Target, a PRC-barrel domain containing protein from Bradyrhizobium erythrophlei: MSASSNGDKRGMNILRELHAAEQDLVGRTVVLTDGTAGTIDDVFLDDEHGLRISIRGHEGRWPISTVKHIES

Starting design, an antibody Fv with heavy and light variable domains: VH: QVQLVESGGGVVQPGRSLRLSCAASGFFFGYFRMHWVRQAPGKGLEWVAIIRLFSSFKYYADSVKGRFTISRDNSKNTLHLQMNSLRAEDTAIYYCARPLFYGGTVSSSLDIAVWGQGTTVTVSS VL: QSVLTQPPSVSEAPRQRVTISCSGSSSNFGNDGANWYQQFPGKAPKLLIYYNNKRASGVSDRFSGSKSGTSASLAISGLQSEDEAYYYCAARDSIRSTYVFGGGTKLTVL

Here is the predicted structure of the unmutated complex.
């Protein structure tokens, strides 16, 4: 079922936001609140924390709320 | 009905090129990351390439990097693999493959749930 | 490219339990987890387990997955003759943003 035809607009809006986050964030340098730093590799949805990111060469998916600094 | 149909395989000499195509139907193609996966005769699965949403990010196995280019045309619901400088070790059945979920959601991008029937590429002199 | 190592073959009697191991490196299982596929001869692969331990739709609860550190495991309980197939693990290479399959394991039900 196409969300654009008669599906759940909330679900499609969330996917659109996730896609925009991928475009905006992947490839940028980040520093987390715990001092972990590196290049954002991917973005994910998580039912507890919303948007999460991964960092090249590091294990884990971090909530976006743990980002201290993103290179502009 | 979700479907992937590959085409463009054939027999070619080393050093030549082929372009594979994959026609997708039954789902929102533009919201899925897409893969190519290959399998040489009598051998295991080898991941080849992924393309993320809107063709922004493309990643390749070391064995094909610099020779193969993955691309997509979301207006036509098609995925492509341009294969240049072909070698004997590229001989395989090539599968077009789609993950279980929309790109970047719950699971990994390598949660491939939908596979095409494959198209065979043979590189021999 | 990272390498995922699986035993070439495993075997076990009907109705018993078998595990298939998949050994990777620190760059493999942390982001996207381990994924497991079943493949019968002449057929495309079928997804069994994704993100370490989640079963794909329609997959029997006799199949289960787990991960510990740099290793992942597929377990199949209540073995049946129709479980004879090749089984592949797969994971991300988080250094290269690429993916890799293990070499595959042939399961024989004795």
């Amino acid at each position: 079922m196409s969300a654009s035809s008669n599906g759940d607009k909330r679900g499609m809006n969330i996917l659109r936001e996730l896609h925009a986050a991928e475009q905006d964030l992947v490839g940028r340098t980040v520093v987390l609140t715990d001092g972990t730093a590196g290049t954002i590799d991917d973005v994910f949805l998580d039912d507890e924390h919303g948007l999460r990111i991964s960092i090249r060469g590091h294990e884990g998916r971090w909530p976006i709320s743990t980002v201290k600094h993103i290179e502009s | 009905q979700v479907q992937l149909v590959e085409s463009g395989g054939g027999v070619v000499q080393p050093g030549r090129s082929l372009r594979l195509s994959c026609a997708a139907s039954g789902f929102f193609f533009g919201y899925f990351r897409m893969h190519w996966v290959r399998q040489a005769p009598g051998k295991g699965l080898e991941w080849v390439a992924i393309i993320r949403l809107f063709s922004s990010f493309k990643y390749y196995a070391d064995s094909v990097k610099g020779r193969f280019t993955i691309s997509r045309d979301n207006s036509k619901n098609t995925l492509h693999l341009q294969m240049n400088s072909l070698r004997a070790e590229d001989t395989a059945i090539y599968y077009c493959a789609r993950p279980l979920f929309y790109g970047g959601t719950v699971s990994s991008s390598l949660d491939i749930a939908v596979w095409g029937q494959g198209t065979t590429v043979t590189v021999s002199s | 490219q990272s390498v995922l190592t699986q035993p070439p073959s495993v075997s076990e009697a009907p109705r018993q339990r078998v595990t298939i191991s998949c050994s990777g490196s620190s760059s493999n299982f942390g982001n996207d987890g381990a994924n497991w596929y079943q493949q019968f001869p002449g057929k495309a692969p079928k997804l069994l387990i994704y993100y370490n331990n989640k079963r794909a739709s329609g997959v029997s609860d006799r199949f289960s997955g787990s991960k510990s550190g740099t290793s992942a495991s597929l377990a199949i309980s209540g073995l049946q003759s129709e479980d004879e197939a090749y089984y592949y693990c797969a994971a991300r290479d988080s250094i290269r943003s690429t993916y890799v399959f293990g070499g595959g394991t042939k399961l024989t039900v004795l």

The site has a helical part (M12, L15, R16, L18, H19, E22 and Q23), strand residues D41 to L45 and S54, and loop residues V26 and R56 to R61. In the starting design, the heavy chain lays aromatic and aliphatic side chains along the helical part. Arginines from both chains meet the target's acids, and the light chain reaches the loop around G57.

Binder residues are marked heavy or light and numbered sequentially along each chain, while unmarked residues belong to the target. All structures here, and all verdicts on whether a change helps or hurts binding, come from computation rather than measurement.

Q: What does heavy R33S, in CDR-H1, do?

A: Predicted binding is far weaker than for the starting design. Heavy R33 forms salt bridges with E22 and D42, linking the helical part of the site to the strand. Serine is short and neutral, so it can supply neither the reach nor the charge. The variant has no reliable placement on the target, and the lost pairing is the likely cause.

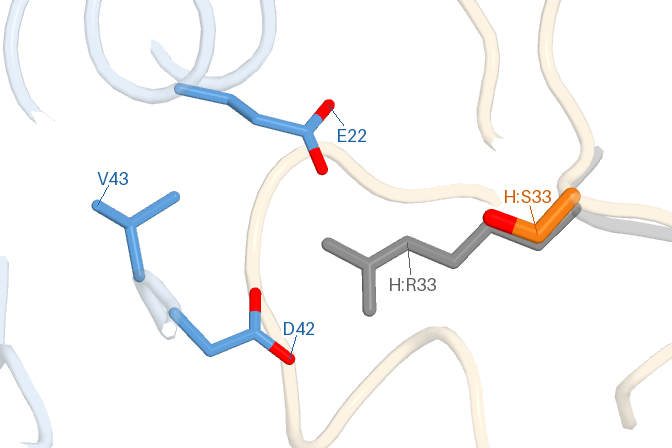
Heavy R33S laid onto the earlier design's pose near E22, D42 and V43, with the old side chain gray, the new one orange and target residues blue. The close-ups each come from a single predicted structure, whose polar contacts are dashed; the description keeps to bonds found in a majority of the models.

Q: How does light G30T, in CDR-L1, fare?

A: It ranks about the same as the starting design. The glycine only grazes E59, while threonine rests against it. That added contact brings no clear benefit, and the change is not kept.

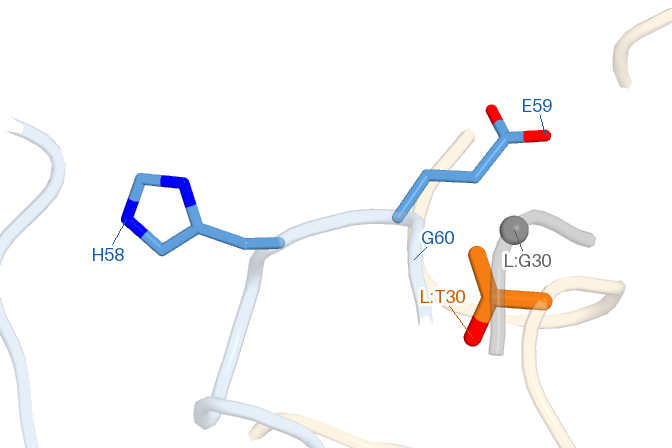
Light G30T beside H58, E59 and G60.

Q: What happens with heavy R33Y?

A: Computed binding goes down sharply, and no dependable pose emerges. Tyrosine is much larger than serine and can donate a hydrogen bond, but it cannot form salt bridges with E22 and D42 either. Together, the two substitutions suggest that this position needs positive charge, and that filling the space is not enough.

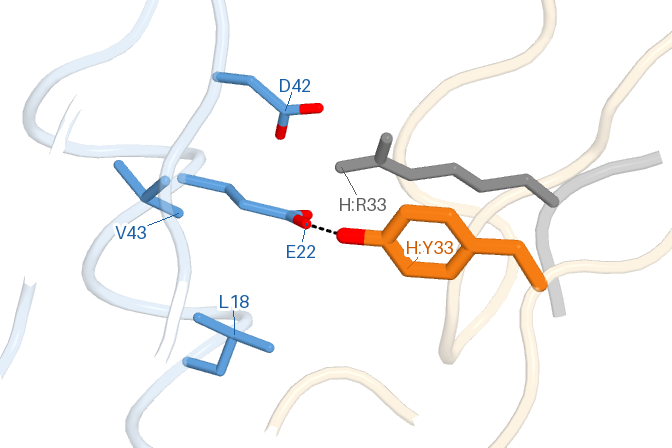
Heavy R33Y with L18, E22, D42 and V43.

Q: What about heavy L53H in CDR-H2 together with light Y51Q in CDR-L2?

A: The modelled interaction is essentially unchanged in strength. Heavy L53 lies against H19, whereas the histidine meets L15 and L18 as the antibody settles into a different position. Light position 51 makes no consistent contact with either side chain.

In the new arrangement, heavy Y31 trades M12 for G11, heavy F54 reaches L15, and heavy R33 hydrogen bonds to the V43 backbone. Heavy R52 loses its hold on E22, salt bridge included. The gains and losses may simply cancel, and neither change is carried forward.

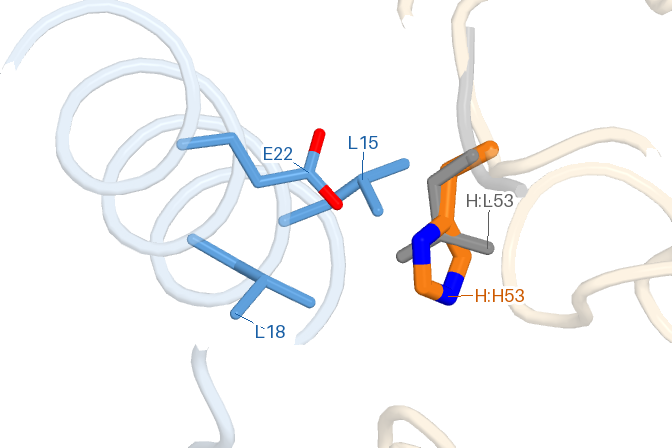
Heavy L53H near L15, L18 and E22, with the old binder laid onto the new pose.

Q: And heavy L53V?

A: This variant ranks better and becomes the best design so far. Valine sits against H19 just as leucine does, and nearby heavy R52 stops pressing on E22 while keeping its salt bridge. These contacts do not explain the gain. One possibility is that the shorter, branched side chain fits beside the helix more comfortably. The following variants carry heavy V53.

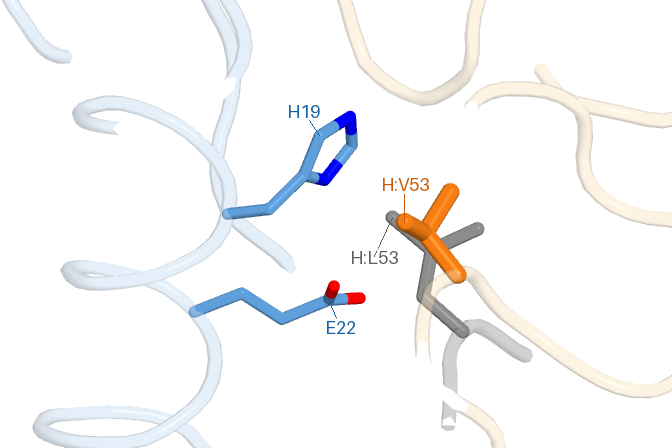
Heavy L53V next to H19 and E22.

Q: What does heavy F54Q, one position along, do?

A: It scores level with the best design so far. The phenylalanine leans on H19. Glutamine instead hydrogen bonds to the H19 backbone and lies against E22 and Q23, while light R92 loses some close contact with D42. The position seems to accept either a ring or a polar amide, and phenylalanine stays.

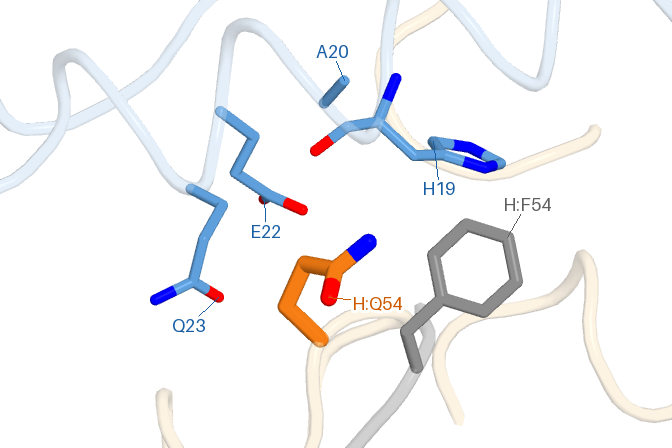
Heavy F54Q with H19, A20, E22 and Q23.

Q: How does light S94Y/S97K, in CDR-L3, turn out?

A: Predicted binding is much weaker, and the complex cannot be placed with confidence. Light S94 makes a main-chain hydrogen bond with the G57 backbone, and light S97 hydrogen bonds to D41. A lysine near an aspartate sounds attractive, but both replacements are far bigger than serine and may crowd a loop that lies close to the target. Since they arrive together, neither can be singled out.

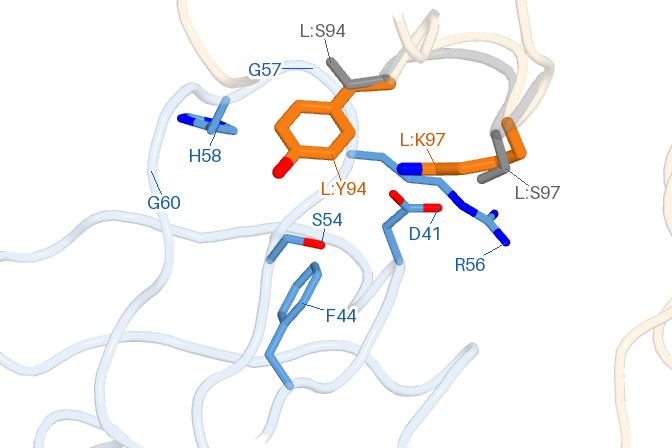
Light S94Y/S97K laid onto the earlier design's pose, among target residues including D41, R56, G57 and H58.

Q: What is the effect of heavy F57H, in CDR-H2?

A: Computed binding goes down. Heavy F57 spreads across E22, Q23 and V26, but histidine holds on to V26 alone. Heavy R52 regains close contact with E22, which does not make up the difference. Even polar residues like glutamate and glutamine have nonpolar carbon stems, and the phenyl ring probably covers them better than the smaller, more polar imidazole.

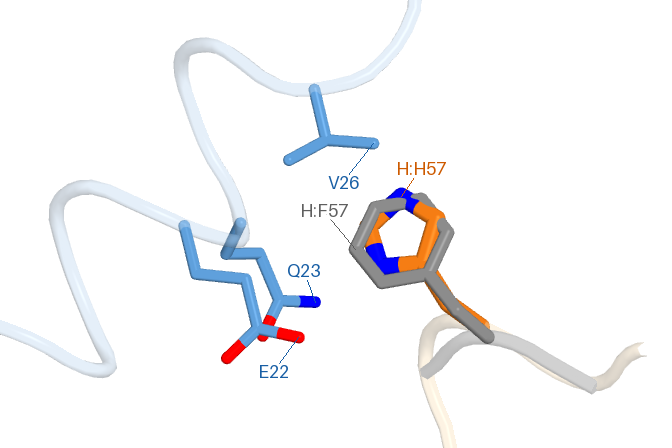
Heavy F57H facing E22, Q23 and V26.

Q: What comes of heavy F57Y with light S94V?

A: The pair scores below the best design so far. The tyrosine retains only the V26 contact, and the valine lies against E59 without the serine's main-chain bond to G57.

The whole binder also moves. Heavy Y59 gains a hydrogen bond to D41, light S26 gains one to E59, and heavy V106 meets L45. In exchange, heavy R52 loses its salt bridge with E22, and heavy G104 loses its backbone pairing with L45. The new contacts appear to be worth less than the old ones, though the cost cannot be assigned to either change.

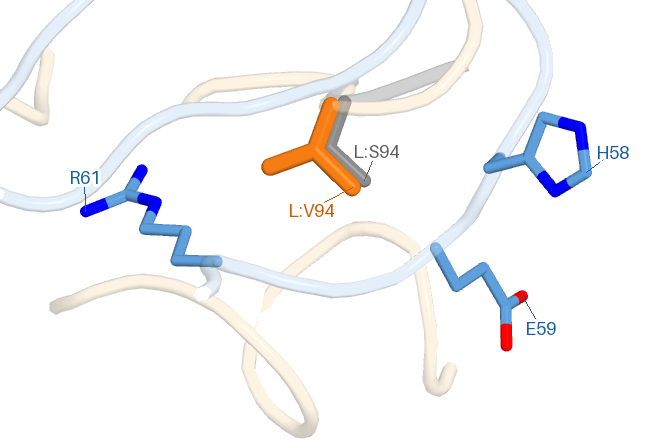
Light S94V near H58, E59 and R61, with the old binder laid onto the new pose.

Q: How does light R92F, in CDR-L3, do?

A: It ranks far worse. Light R92 forms salt bridges with D41 and D42 and lies close against the latter. Phenylalanine offers bulk but nothing for a carboxylate to pair with, and the variant finds no trustworthy pose. As with heavy R33, the acidic patch seems to need a positively charged partner here.

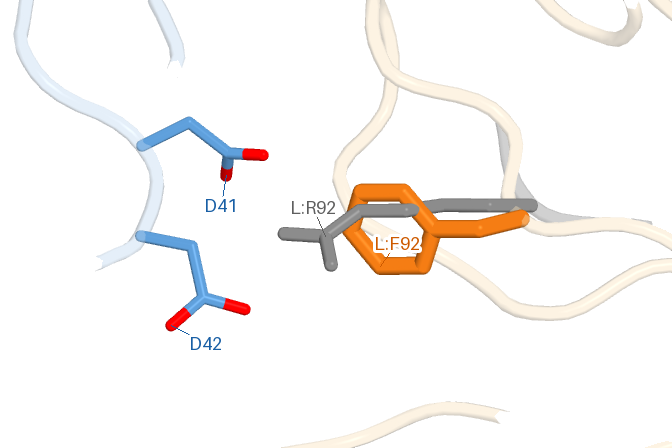
Light R92F laid onto the earlier design's pose at D41 and D42.

Q: What about heavy Y102I/T105M, in CDR-H3?

A: The modelled interaction gets much weaker. Heavy Y102 rests on L15, and heavy T105 lightly brushes L15, L18 and L45. Isoleucine and methionine look like natural partners for these leucines, yet the variant's position on the target is left uncertain. Losing the ring, crowding the leucines or reshaping the loop could each be responsible, and this pair cannot tell them apart.

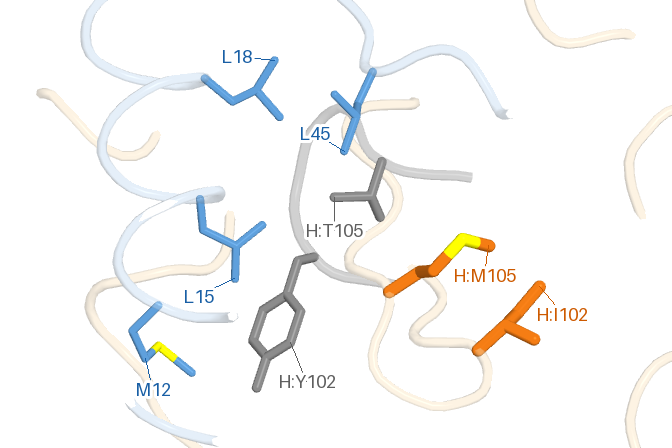
Heavy Y102I/T105M laid onto the earlier design's pose, with M12, L15, L18 and L45.

Q: What happens with heavy F57V?

A: Computed binding drops a long way, leaving no convincing pose. Valine is hydrophobic but probably too short to span E22, Q23 and V26. It fares worse than histidine, which suggests that a broad, flat side chain matters here. Phenylalanine remains the best residue tried at this position.

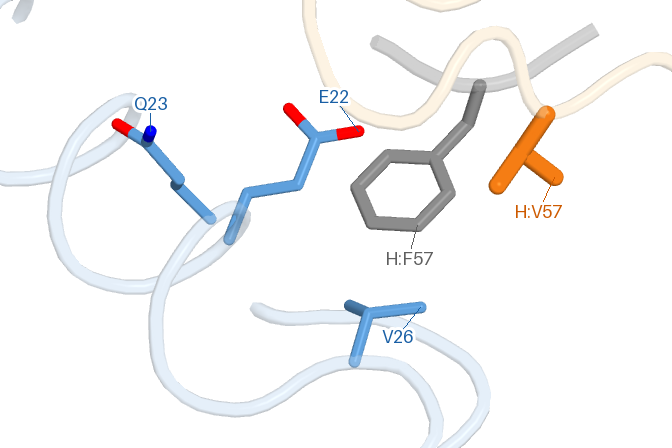
Heavy F57V with E22, Q23 and V26.

Q: How does light G30L fare?

A: Predicted binding is stronger, and this variant becomes the best design so far. Glycine only skims E59 and G60, whereas leucine lies against E59. The gain comes even though light D32 loses its salt bridge with R61.

Threonine also reaches E59 without improving the earlier design, so contact alone is not the explanation. Leucine's longer nonpolar side chain may cover more of the glutamate's stem. Light L30 is carried forward along with heavy V53.

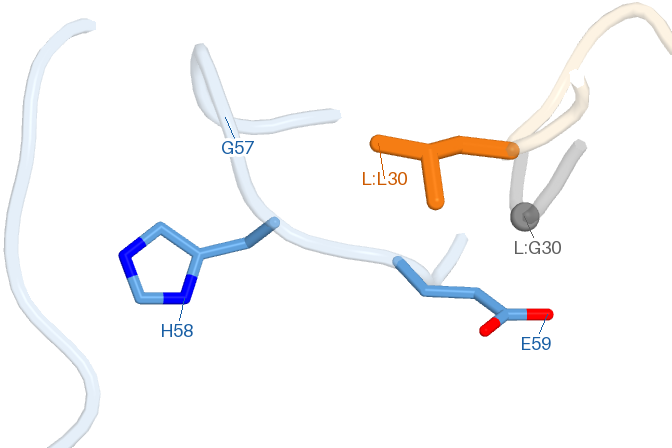
Light G30L beside G57, H58 and E59.

Q: What does heavy R52T, in CDR-H2, do?

A: It scores far below the best design so far. Heavy R52 forms salt bridges with E22 and D42 and hydrogen bonds to the D41 backbone. Threonine merely sits against E22.

Elsewhere, light N31 gains contact with G60, heavy S108 leaves F44, and light S94 bonds to the G57 backbone through its side chain instead of its main chain. The variant still has a defined pose, but the missing charged network most likely accounts for the large drop.

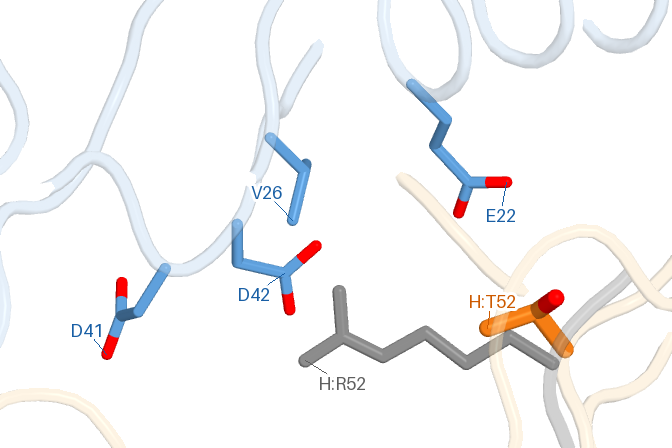
Heavy R52T with E22, V26, D41 and D42.

Q: What is the result of heavy F101H/V106G, in CDR-H3?

A: Computed binding goes up, and both changes are kept. Heavy position 101 has no lasting target contact before or after. Heavy V106 only brushes R61, while the glycine hydrogen bonds to it through the main chain. Heavy S107 also gains a backbone bond to R61, and heavy G103 gains one to H19. Heavy S56 meets Q23, and heavy S108 loses touch with F44.

Glycine allows backbone angles that valine disfavors, so the loop may be freer to present its main chain to the target. The histidine could also influence the loop's shape, so the credit belongs to the pair.

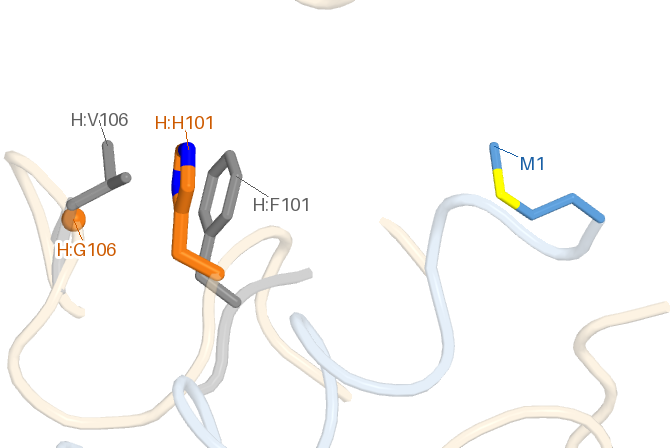
Heavy F101H/V106G, with target residue M1.

The best design overall combines heavy L53V/F101H/V106G with light G30L. It ranks far better than the starting design, and its predicted interface is of moderate confidence.

Final design: VH: QVQLVESGGGVVQPGRSLRLSCAASGFFFGYFRMHWVRQAPGKGLEWVAIIRVFSSFKYYADSVKGRFTISRDNSKNTLHLQMNSLRAEDTAIYYCARPLHYGGTGSSSLDIAVWGQGTTVTVSS VL: QSVLTQPPSVSEAPRQRVTISCSGSSSNFLNDGANWYQQFPGKAPKLLIYYNNKRASGVSDRFSGSKSGTSASLAISGLQSEDEAYYYCAARDSIRSTYVFGGGTKLTVL

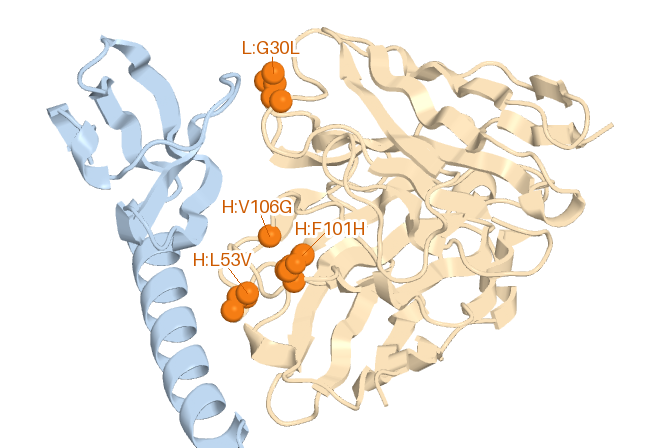
The whole final complex, with the target pale blue, the binder pale orange and the side chains that differ from the start shown as orange spheres.

The predictions favor, above all, a binder that answers the acidic patch of E22, D41 and D42 with arginines at heavy 33, heavy 52 and light 92. Every neutral replacement tried at these positions ranks far worse.

Along the helical part, they favor phenylalanine at heavy 57 over E22, Q23 and V26, and a compact valine at heavy 53 against H19. Heavy 54 is more forgiving. Tyrosines at heavy 31 and 102 cover M12 and L15 in the final model, though neither is tested alone.

In CDR-H3, the favored design uses glycines at heavy 103, 104 and 106 to offer its backbone to H19, L45 and R61. On the light chain, it places leucine at 30 against E59 and keeps small serines at 94 and 97, near G57 and D41.

The predictions argue against removing the arginines, shrinking the ring at heavy 57, enlarging both light serines together, or combining heavy Y102I with T105M.